Client: The target is the CRISPR type III-B/RAMP module-associated protein Cmr5, from a Deltaproteobacteria bacterium: MPLQGRVFAASALCQRRIAMEKIFKTTDQKRAKIVFEHIMEIKARDGDAELAKKYGSLALAAPTLIRTAGLVQALAFYEAKGGAKGNKHHLELIKNWTRELRDLKVIPEDKESLREYATSDSCGLVEYMRLSREVLALSQWHRRFAQSVLKAETGG

The starting nanobody, numbered sequentially along its chain, is: QVQLVETGGGLVQPGGSLRLSCAASGFTDDIYVIGWARQVPGKGLEWVSYIFQSGNTAYQDSVKGRFTISRDNAKSTVYLQMNSLKPEDTAVYYCATNAYSFETGKLFDSWGQGTQVTVSS

Backbone model:
């Protein structure tokens, strides 16, 4: 966002606040850009309104599950569900979170399983809490785009 | 604010090639994907190909292996290289965006005016 000349004449505290706000926007905007791409892939690749609808409904519910059950429990739940016929959208969501985290360099490039990483020795308490916040942030963008791009609706 | 201008359409024989160009301007901090849709005579509008800000691409199954979308960021131009053209590729081709505005929190679309591609003997 361009800065006006009056902003540059502002106090040093105002200049620091503007710089910090830009940094936060850029980080969250990177999440949004990656998630948007994956949502558009679901919409375009599927061609099947049923699968996009199921993915969208799942994306609406995911942030609440993560907040209430915790990250590892949410992942285990979705993996168990994804083993059943007609529920592959659960695995698609986990796959998307996992590659989003790799692209953002939150998890190592060689990790194919988010749950494996989240339970590994290299993911201690501090790292687990950071990982959980990152997945929650991604899940909020998935929810937003599920509503706007996939036309998912919450129960009423 | 977003402006899209297509060029490169024309008449070509089956098996021939064309390259479409889309000059794109007016993007800001918004999220967008840009690509091509086509209006086939007697049918509705269908997407053809997209290129994401990341550089990743997507194609409709009927054009995979024949069409290639690319982007030149220095020229703010998106290209669609169409090879092995078939009569069923005859359509008006539109450069189009799907975009999300961080400022409004809403999706918006922008469309060019279209360029005719005719594949005929």
């Amino acid at each position: 966002m361009p800065l006006q000349g009056r902003v540059f004449a502002a106090s040093a505290l105002c200049q620091r606040r503007i710089a910090m706000e830009k940094i936060f926007k850029t980080t969250d905007q990177k999440r949004a850009k990656i998630v948007f791409e994956h949502i558009m892939e679901i919409k375009a690749r599927d061609g099947d309104a049923e699968l996009a609808k199921k993915y969208g409904s799942l994306a609406l519910a995911a942030p609440t599950l993560i907040r209430t059950a915790g990250l590892v429990q949410a992942l285990a739940f979705y993996e168990a569900k994804g083993g059943a016929k007609g529920n592959k959208h659960h695995l698609e969501l986990i796959k998307n979170w996992t590659r989003e985290l790799r692209d953002l360099k939150v998890i190592p490039e060689d990790k194919e399983s988010l749950r494996e990483y989240a339970t590994s020795d290299s993911c201690g308490l501090v790292e687990y809490m950071r990982l959980s916040r990152e997945v929650l942030a991604l899940s909020q963008w998935h929810r937003r785009f599920a509503q706007s791009v996939l036309k998912a609706e919450t129960g009423g | 604010q977003v402006q899209l201008v297509e060029t490169g359409g024309g008449l070509v024989q089956p098996g021939g090639s064309l390259r479409l160009s889309c000059a794109a301007s007016g993007f800001t901090d918004d999220i967008y994907v840009i690509g091509w849709a086509r209006q086939v005579p007697g049918k509705g509008l269908e997407w053809v190909s997209y290129i994401f800000q990341s550089g990743n691409t997507a194609y409709q199954d009927s054009v995979k292996g024949r069409f290639t979308i690319s982007r030149d960021n220095a020229k703010s131009t998106v290209y669609l290289q169409m090879n092995s053209l078939k009569p069923e590729d005859t359509a008006v081709y539109y450069c189009a965006t799907n975009a999300y505005s961080f400022e409004t929190g809403k999706l918006f679309d922008s469309w060019g005016q279209g360029t005719q591609v005719t594949v005929s003997s």

Consultant: All structures and effects on binding here are computed estimates that no experiment has tested.

Client: What happens with Tyr32Lys in the nanobody's CDR1 and Phe102Leu in CDR3?

Consultant: The pair is predicted to weaken binding. Phe102 rests against the target's Gln29, Ala32 and Trp141, while Tyr32 only grazes its Phe36. Leucine may cover that patch less well than a ring, but the candidate has no reliable pose from which to read new contacts.

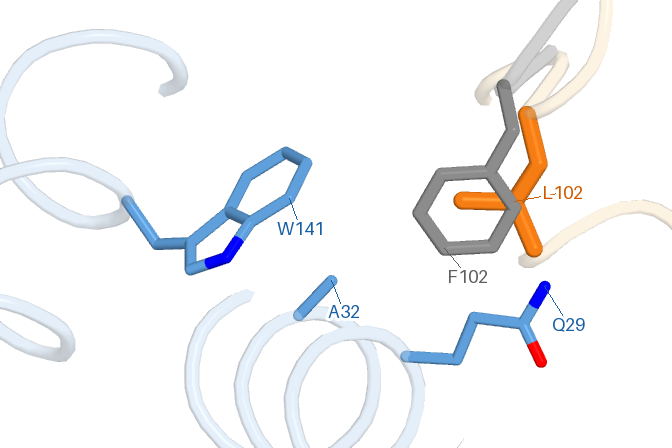
Phe102Leu beside target Gln29, Ala32 and Trp141, with the old side chain gray, the new one orange and the target's residues blue. Dashes in these pictures mark polar contacts in a single prediction; the description keeps to bonds found in a majority of the models.

Client: And Gln53Trp in CDR2 with Phe102Thr?

Consultant: Computed binding goes down, and the placement is uncertain. Gln53 hardly reaches target Lys33, so it has little contact to lose. Small, polar threonine probably cannot replace the ring against target Trp141, though the bulky new tryptophan could also interfere.

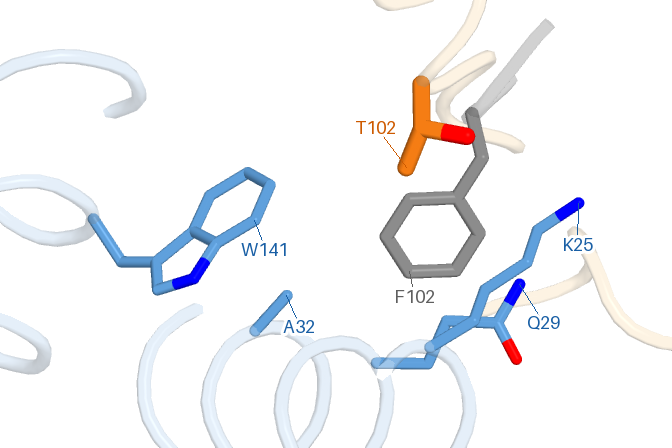
Phe102Thr with target Lys25, Gln29, Ala32 and Trp141.

Client: What about Ile31Lys in CDR1 and Ser54Thr in CDR2?

Consultant: This candidate comes out far behind in the prediction, without a dependable pose. Ile31 sits against the target's Ala32, Lys33 and Phe36, and Ser54 hydrogen-bonds to its Glu37. Lysine would bring positive charge near Lys33, and threonine's extra methyl might disturb the hydrogen bond.

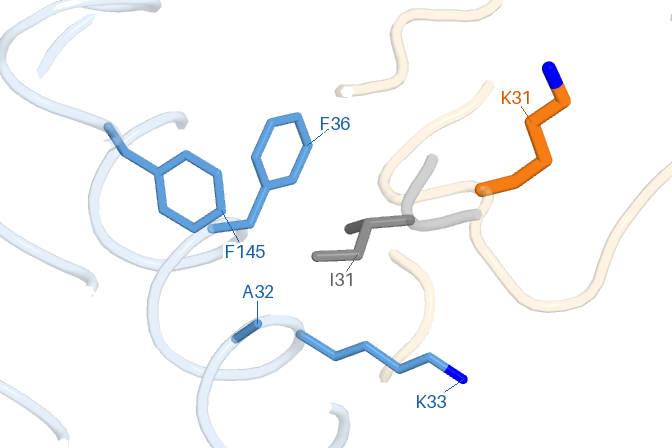
Ile31Lys laid onto the working design's pose, near target Ala32, Lys33 and Phe36.

Client: How does Ile31Glu fare alongside Asn56His in CDR2?

Consultant: Predicted binding is sharply reduced. Asn56 normally touches and hydrogen-bonds to target Glu37. The new contacts are unresolved, but burying glutamate beside target Phe36 could cost more than any attraction to the neighboring Lys33 repays.

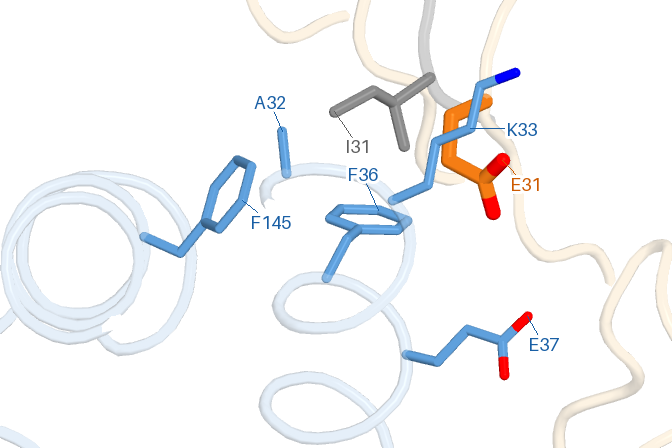
Ile31Glu with target Ala32, Lys33, Phe36 and Glu37.

Client: Suppose CDR3 takes Tyr100Gln and Phe102Gln.

Consultant: It is much less likely to bind, by the model, which finds no convincing arrangement. Tyr100 lies against the target's Trp141 and Phe145, and Phe102 shares Trp141. Two flexible, polar amides would presumably dismantle this aromatic cluster.

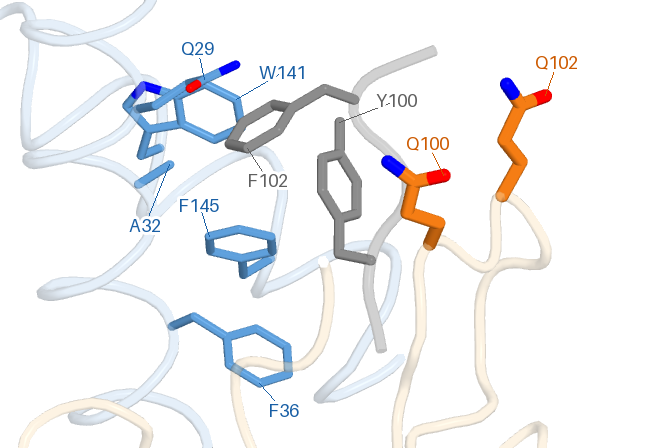
Tyr100Gln and Phe102Gln superimposed on the working design's pose, with target Gln29, Ala32, Trp141 and Phe145.

Client: What do Ile31Leu and Tyr100Ile do?

Consultant: They are predicted to weaken binding. Both replacements are hydrophobic, but leucine branches differently beside target Phe36, and isoleucine offers no flat face to target Trp141 and Phe145. Shape may therefore matter as well as greasiness, though no trustworthy pose confirms it.

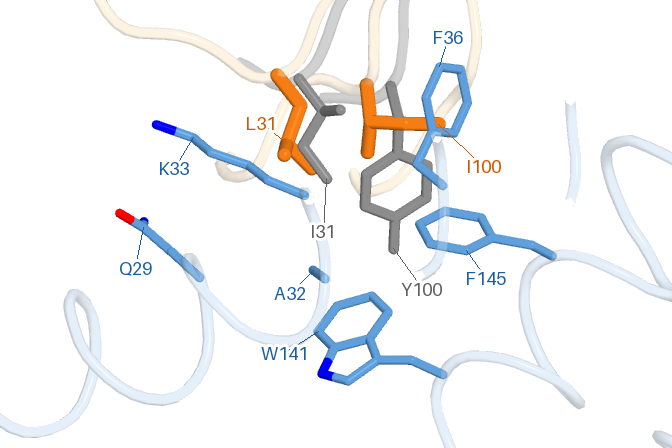
Ile31Leu and Tyr100Ile on the working design's pose, with target Lys33, Phe36, Trp141 and Phe145.

Client: And Asp29Tyr with Val33Pro, both in CDR1?

Consultant: Computed binding drops steeply. Val33 leans on target Phe36, whereas Asp29 has no lasting target contact. Either swap might alter the loop, but the candidate cannot be placed reliably, so the cause stays open.

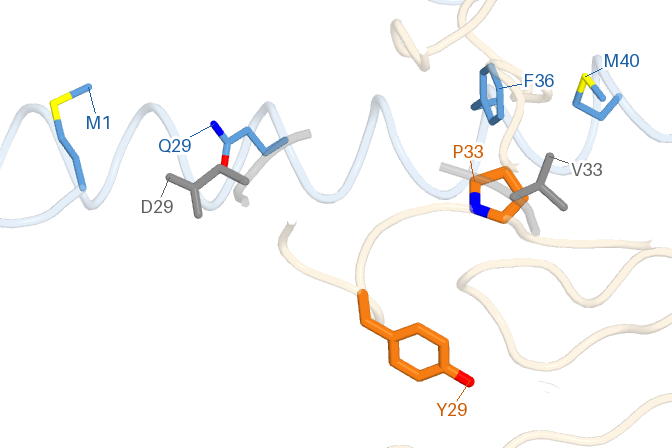
Asp29Tyr and Val33Pro on the working design's pose, with target Met1, Gln29, Phe36 and Met40.

Client: What if Asn56His is paired with Asn98Phe in CDR3?

Consultant: Predicted binding is essentially unchanged. His56 keeps the hydrogen bond to target Glu37 but loses the packing. Asn98 only brushes target Phe36 and Met40, whereas Phe98 settles against Met40, and the nanobody's Leu107 gains contact with Phe36. Histidine seems tolerable here, which points toward Ile31Glu in the earlier pairing. Neither swap is kept.

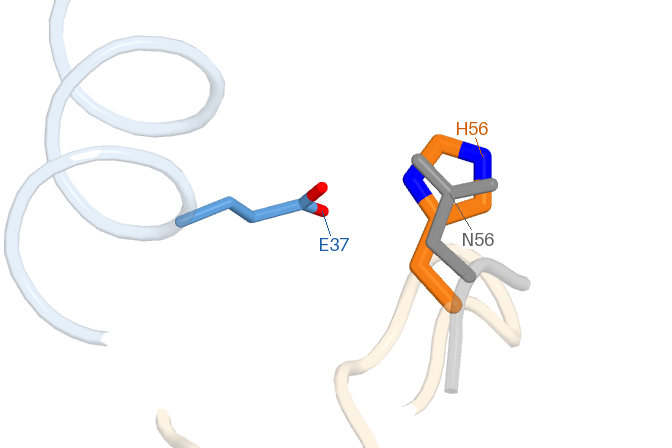
Asn56His beside target Glu37.

Client: How about Val33Phe and Ser54Asn?

Consultant: That pair falls far behind in the prediction, with no settled pose. Phenylalanine may be too large for valine's place against target Phe36, and the longer asparagine may miss serine's hydrogen bond to target Glu37.

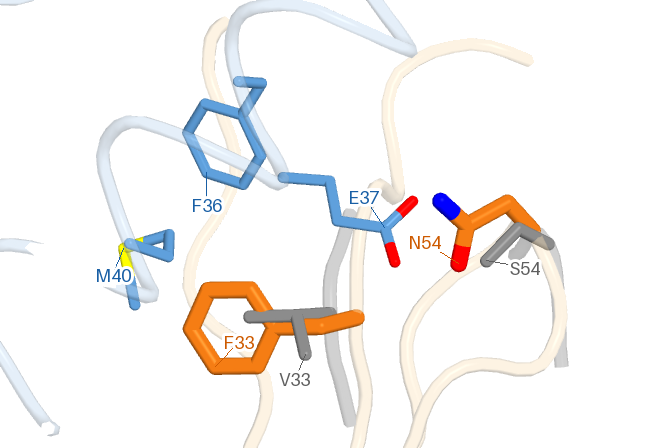
Val33Phe and Ser54Asn overlaid on the working design's pose, with target Phe36, Glu37 and Met40.

Client: What comes of Phe52Ile in CDR2 with Tyr100Asp?

Consultant: They are predicted to weaken binding greatly. Phe52 covers target Glu37 and Met40, and isoleucine has less surface to offer. Aspartate would put a charge against target Trp141 and Phe145, where shedding water is costly. Both reasons are inferences, since the new geometry is uncertain.

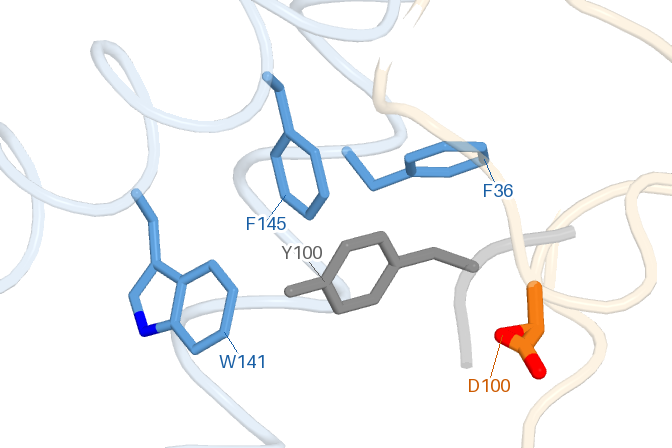
Tyr100Asp on the working design's pose, near target Phe36, Trp141 and Phe145.

Client: And Phe52Tyr with Ser54Thr?

Consultant: Predicted binding is reduced, and no clear pose emerges. The swaps add only a hydroxyl and a methyl, but both original residues meet target Glu37, so there may be little spare room around it.

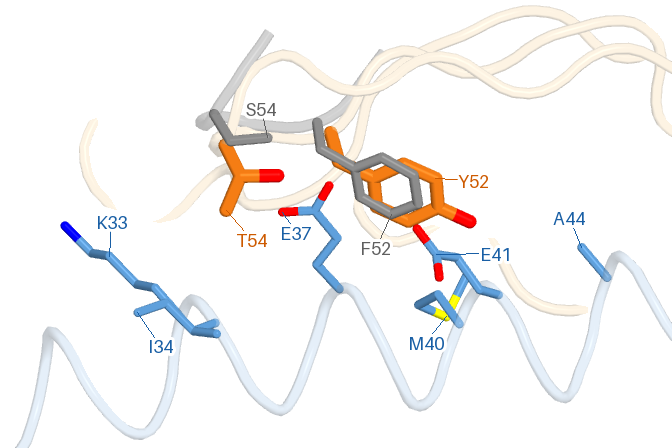
Phe52Tyr and Ser54Thr on the working design's pose, with target Glu37, Met40 and Glu41.

Client: Where do Phe102Arg and Leu107Pro, both in CDR3, leave things?

Consultant: Computed binding goes down a long way. Leu107 nestles against the target's Ser148 and Val149, and proline would shorten that reach and constrain the backbone. Arginine would bring charge to the ring's place by target Trp141. Neither effect can be checked without a credible pose.

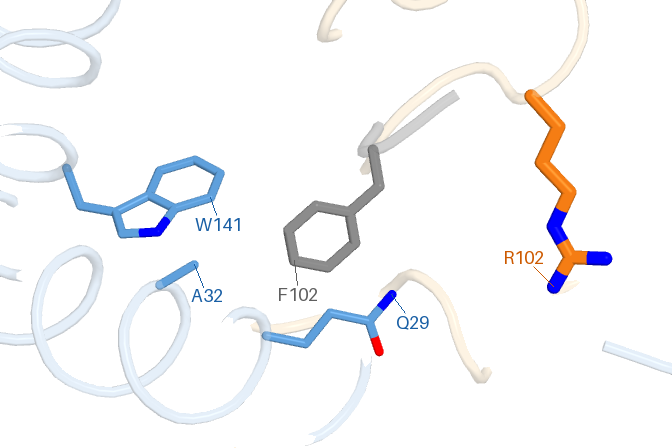
Phe102Arg laid onto the working design's pose, with target Gln29, Ala32 and Trp141.

Client: What about Ile31Phe and Leu107Glu?

Consultant: By the model, this candidate is far less likely to bind, and its position is unclear. A ring may not fit isoleucine's spot beside target Ala32 and Phe36, while glutamate is a poor partner for the target's nonpolar Val149.

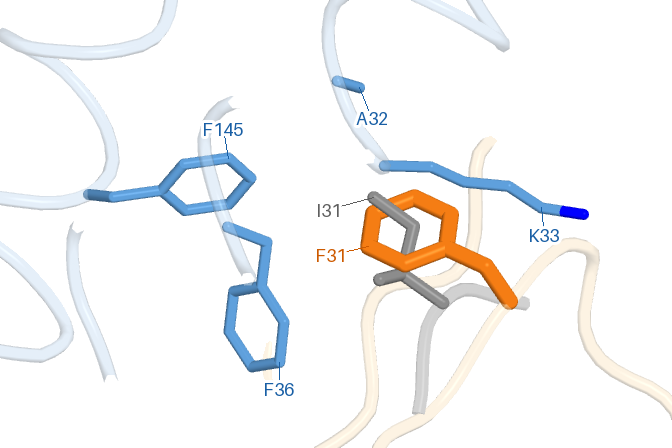
Ile31Phe with target Ala32, Lys33, Phe36 and Phe145.

Client: How do Phe108Tyr and Asp109Ser in CDR3 fare?

Consultant: They are predicted to strengthen binding, and both enter the working design. Neither position holds a steady contact with the target before or after, so contacts do not explain the gain. Adding a hydroxyl and removing a negative charge might influence how the loop sits.

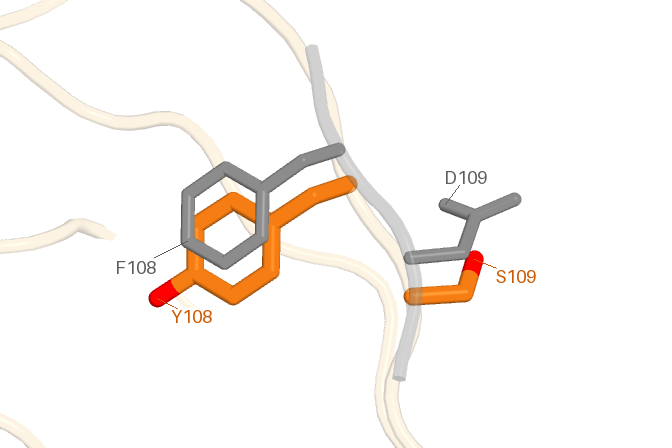
Phe108Tyr and Asp109Ser, with no target residue near enough to draw.

Client: On that background, what do Ile31Met and Asn56Asp do?

Consultant: Predicted binding is greatly reduced, with no firm placement. Aspartate lacks asparagine's hydrogen-bond donor and would face target Glu37 with a like charge. Flexible methionine may also fit against target Phe36 less snugly than isoleucine.

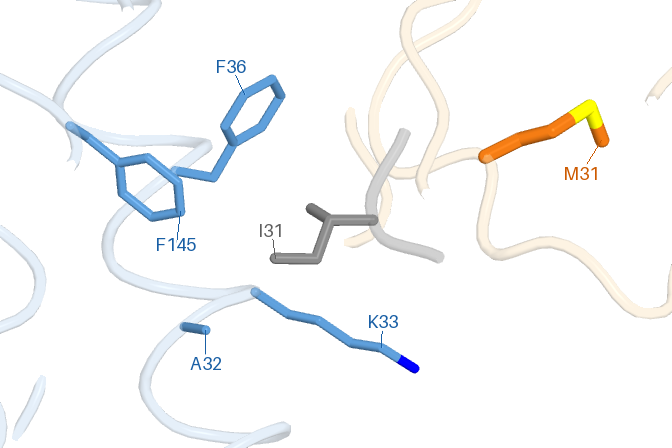
Ile31Met on the working design's pose, near target Ala32, Lys33 and Phe36.

Client: And Ile31Val with Tyr32Ile?

Consultant: The prediction puts them far behind the working design. Valine trims a carbon from the side chain facing target Ala32, Lys33 and Phe36. The nanobody's Tyr32 has little target contact, but its ring might support CDR1. The pose is too doubtful to say which matters.

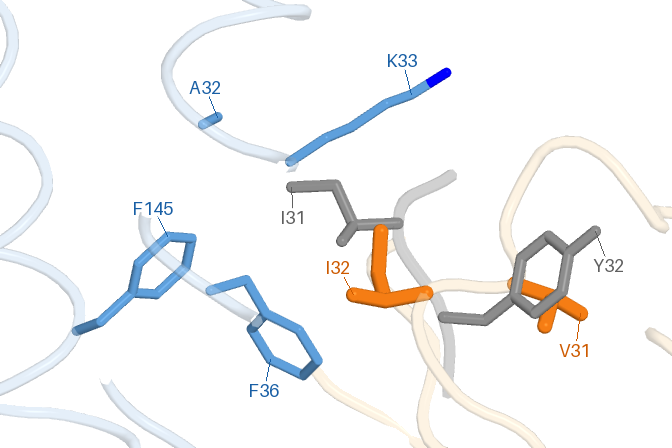
Ile31Val and Tyr32Ile on the working design's pose, with target Ala32, Lys33 and Phe36.

Client: What happens with Phe52His and Ser54Thr?

Consultant: Computed binding falls sharply, leaving the new contacts undefined. Histidine is smaller and more polar than phenylalanine, and probably covers target Met40 less well. Ser54Thr, by target Glu37, now appears in three losing candidates, but never alone, so its share is unknown.

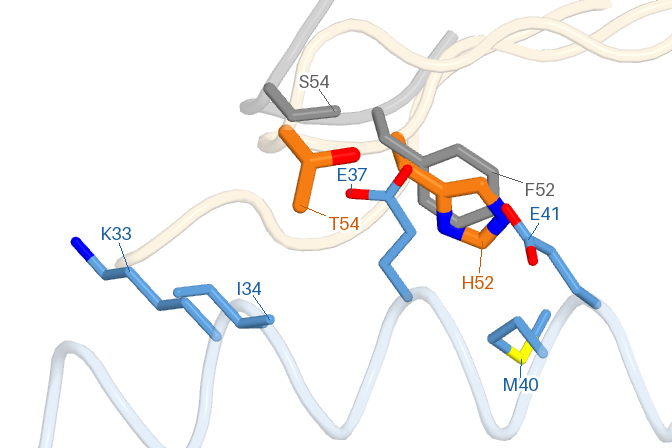
Phe52His and Ser54Thr overlaid on the working design's pose, with target Lys33, Glu37 and Met40.

Client: How about Val33Pro in CDR1 with Ala58Leu in CDR2?

Consultant: This candidate comes out far ahead in the prediction, and both swaps are kept. Pro33 retains valine's contact with target Phe36. Ala58 has no steady contact, but the longer Leu58 reaches target Met40 and Glu41. The nanobody's framework Asp61 also gains packing and a backbone hydrogen bond with target Asp46. The wider interface plausibly helps, though neither swap is isolated. Proline evidently can fit, so its earlier loss may reflect Asp29Tyr or the different background.

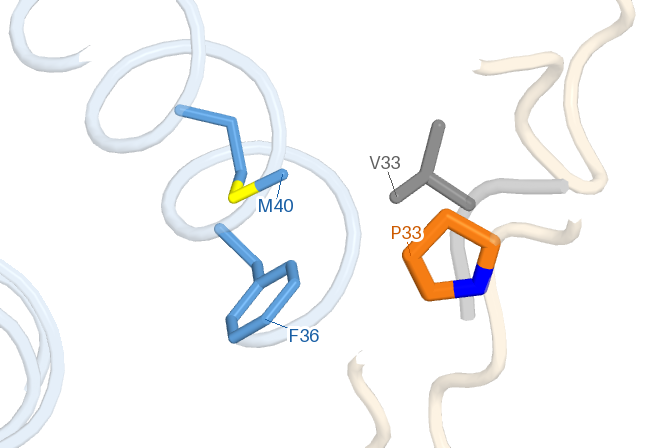
Val33Pro with target Phe36 and Met40.

Client: Which design is best overall?

Consultant: The one carrying Val33Pro, Ala58Leu, Phe108Tyr and Asp109Ser. Its predicted binding is much improved over the start, although the modeled interface is only moderately confident. Its sequence is: QVQLVETGGGLVQPGGSLRLSCAASGFTDDIYPIGWARQVPGKGLEWVSYIFQSGNTLYQDSVKGRFTISRDNAKSTVYLQMNSLKPEDTAVYYCATNAYSFETGKLYSSWGQGTQVTVSS

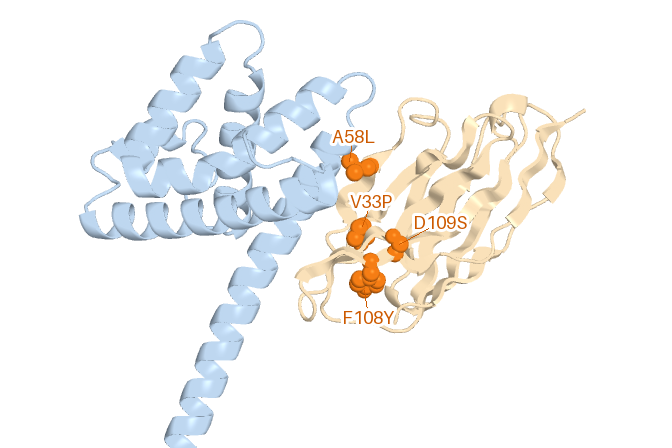
The whole final complex, with the target pale blue, the nanobody pale orange and side chains that differ from the start as orange spheres.

Client: What does this target want from a binder?

Consultant: The predictions favor closely fitted hydrophobic side chains along its helices. Nanobody Ile31 and a compact residue at 33 meet target Phe36. Aromatic Tyr100 and Phe102 share target Trp141, and Leu107 spans the target's Phe36, Ser148 and Val149. Nanobody Tyr50, Phe52 and Leu58 gather around target Met40, with Trp47 against target Ala44.

They also favor hydrogen-bond donors at 54 and 56 for target Glu37. Nanobody Asp61 adds a backbone hydrogen bond to the target's loop residue Asp46, despite their nearby like charges, and Tyr108 with Ser109 is favored without steady contact.

Because the swaps come in pairs, advice on any single position is tentative. Still, the predictions favor leaving Ile31 and Phe52 alone, keeping the rings at 100 and 102, and avoiding bulk at 33, an acid at 56, or charge at 31, 100, 102 and 107.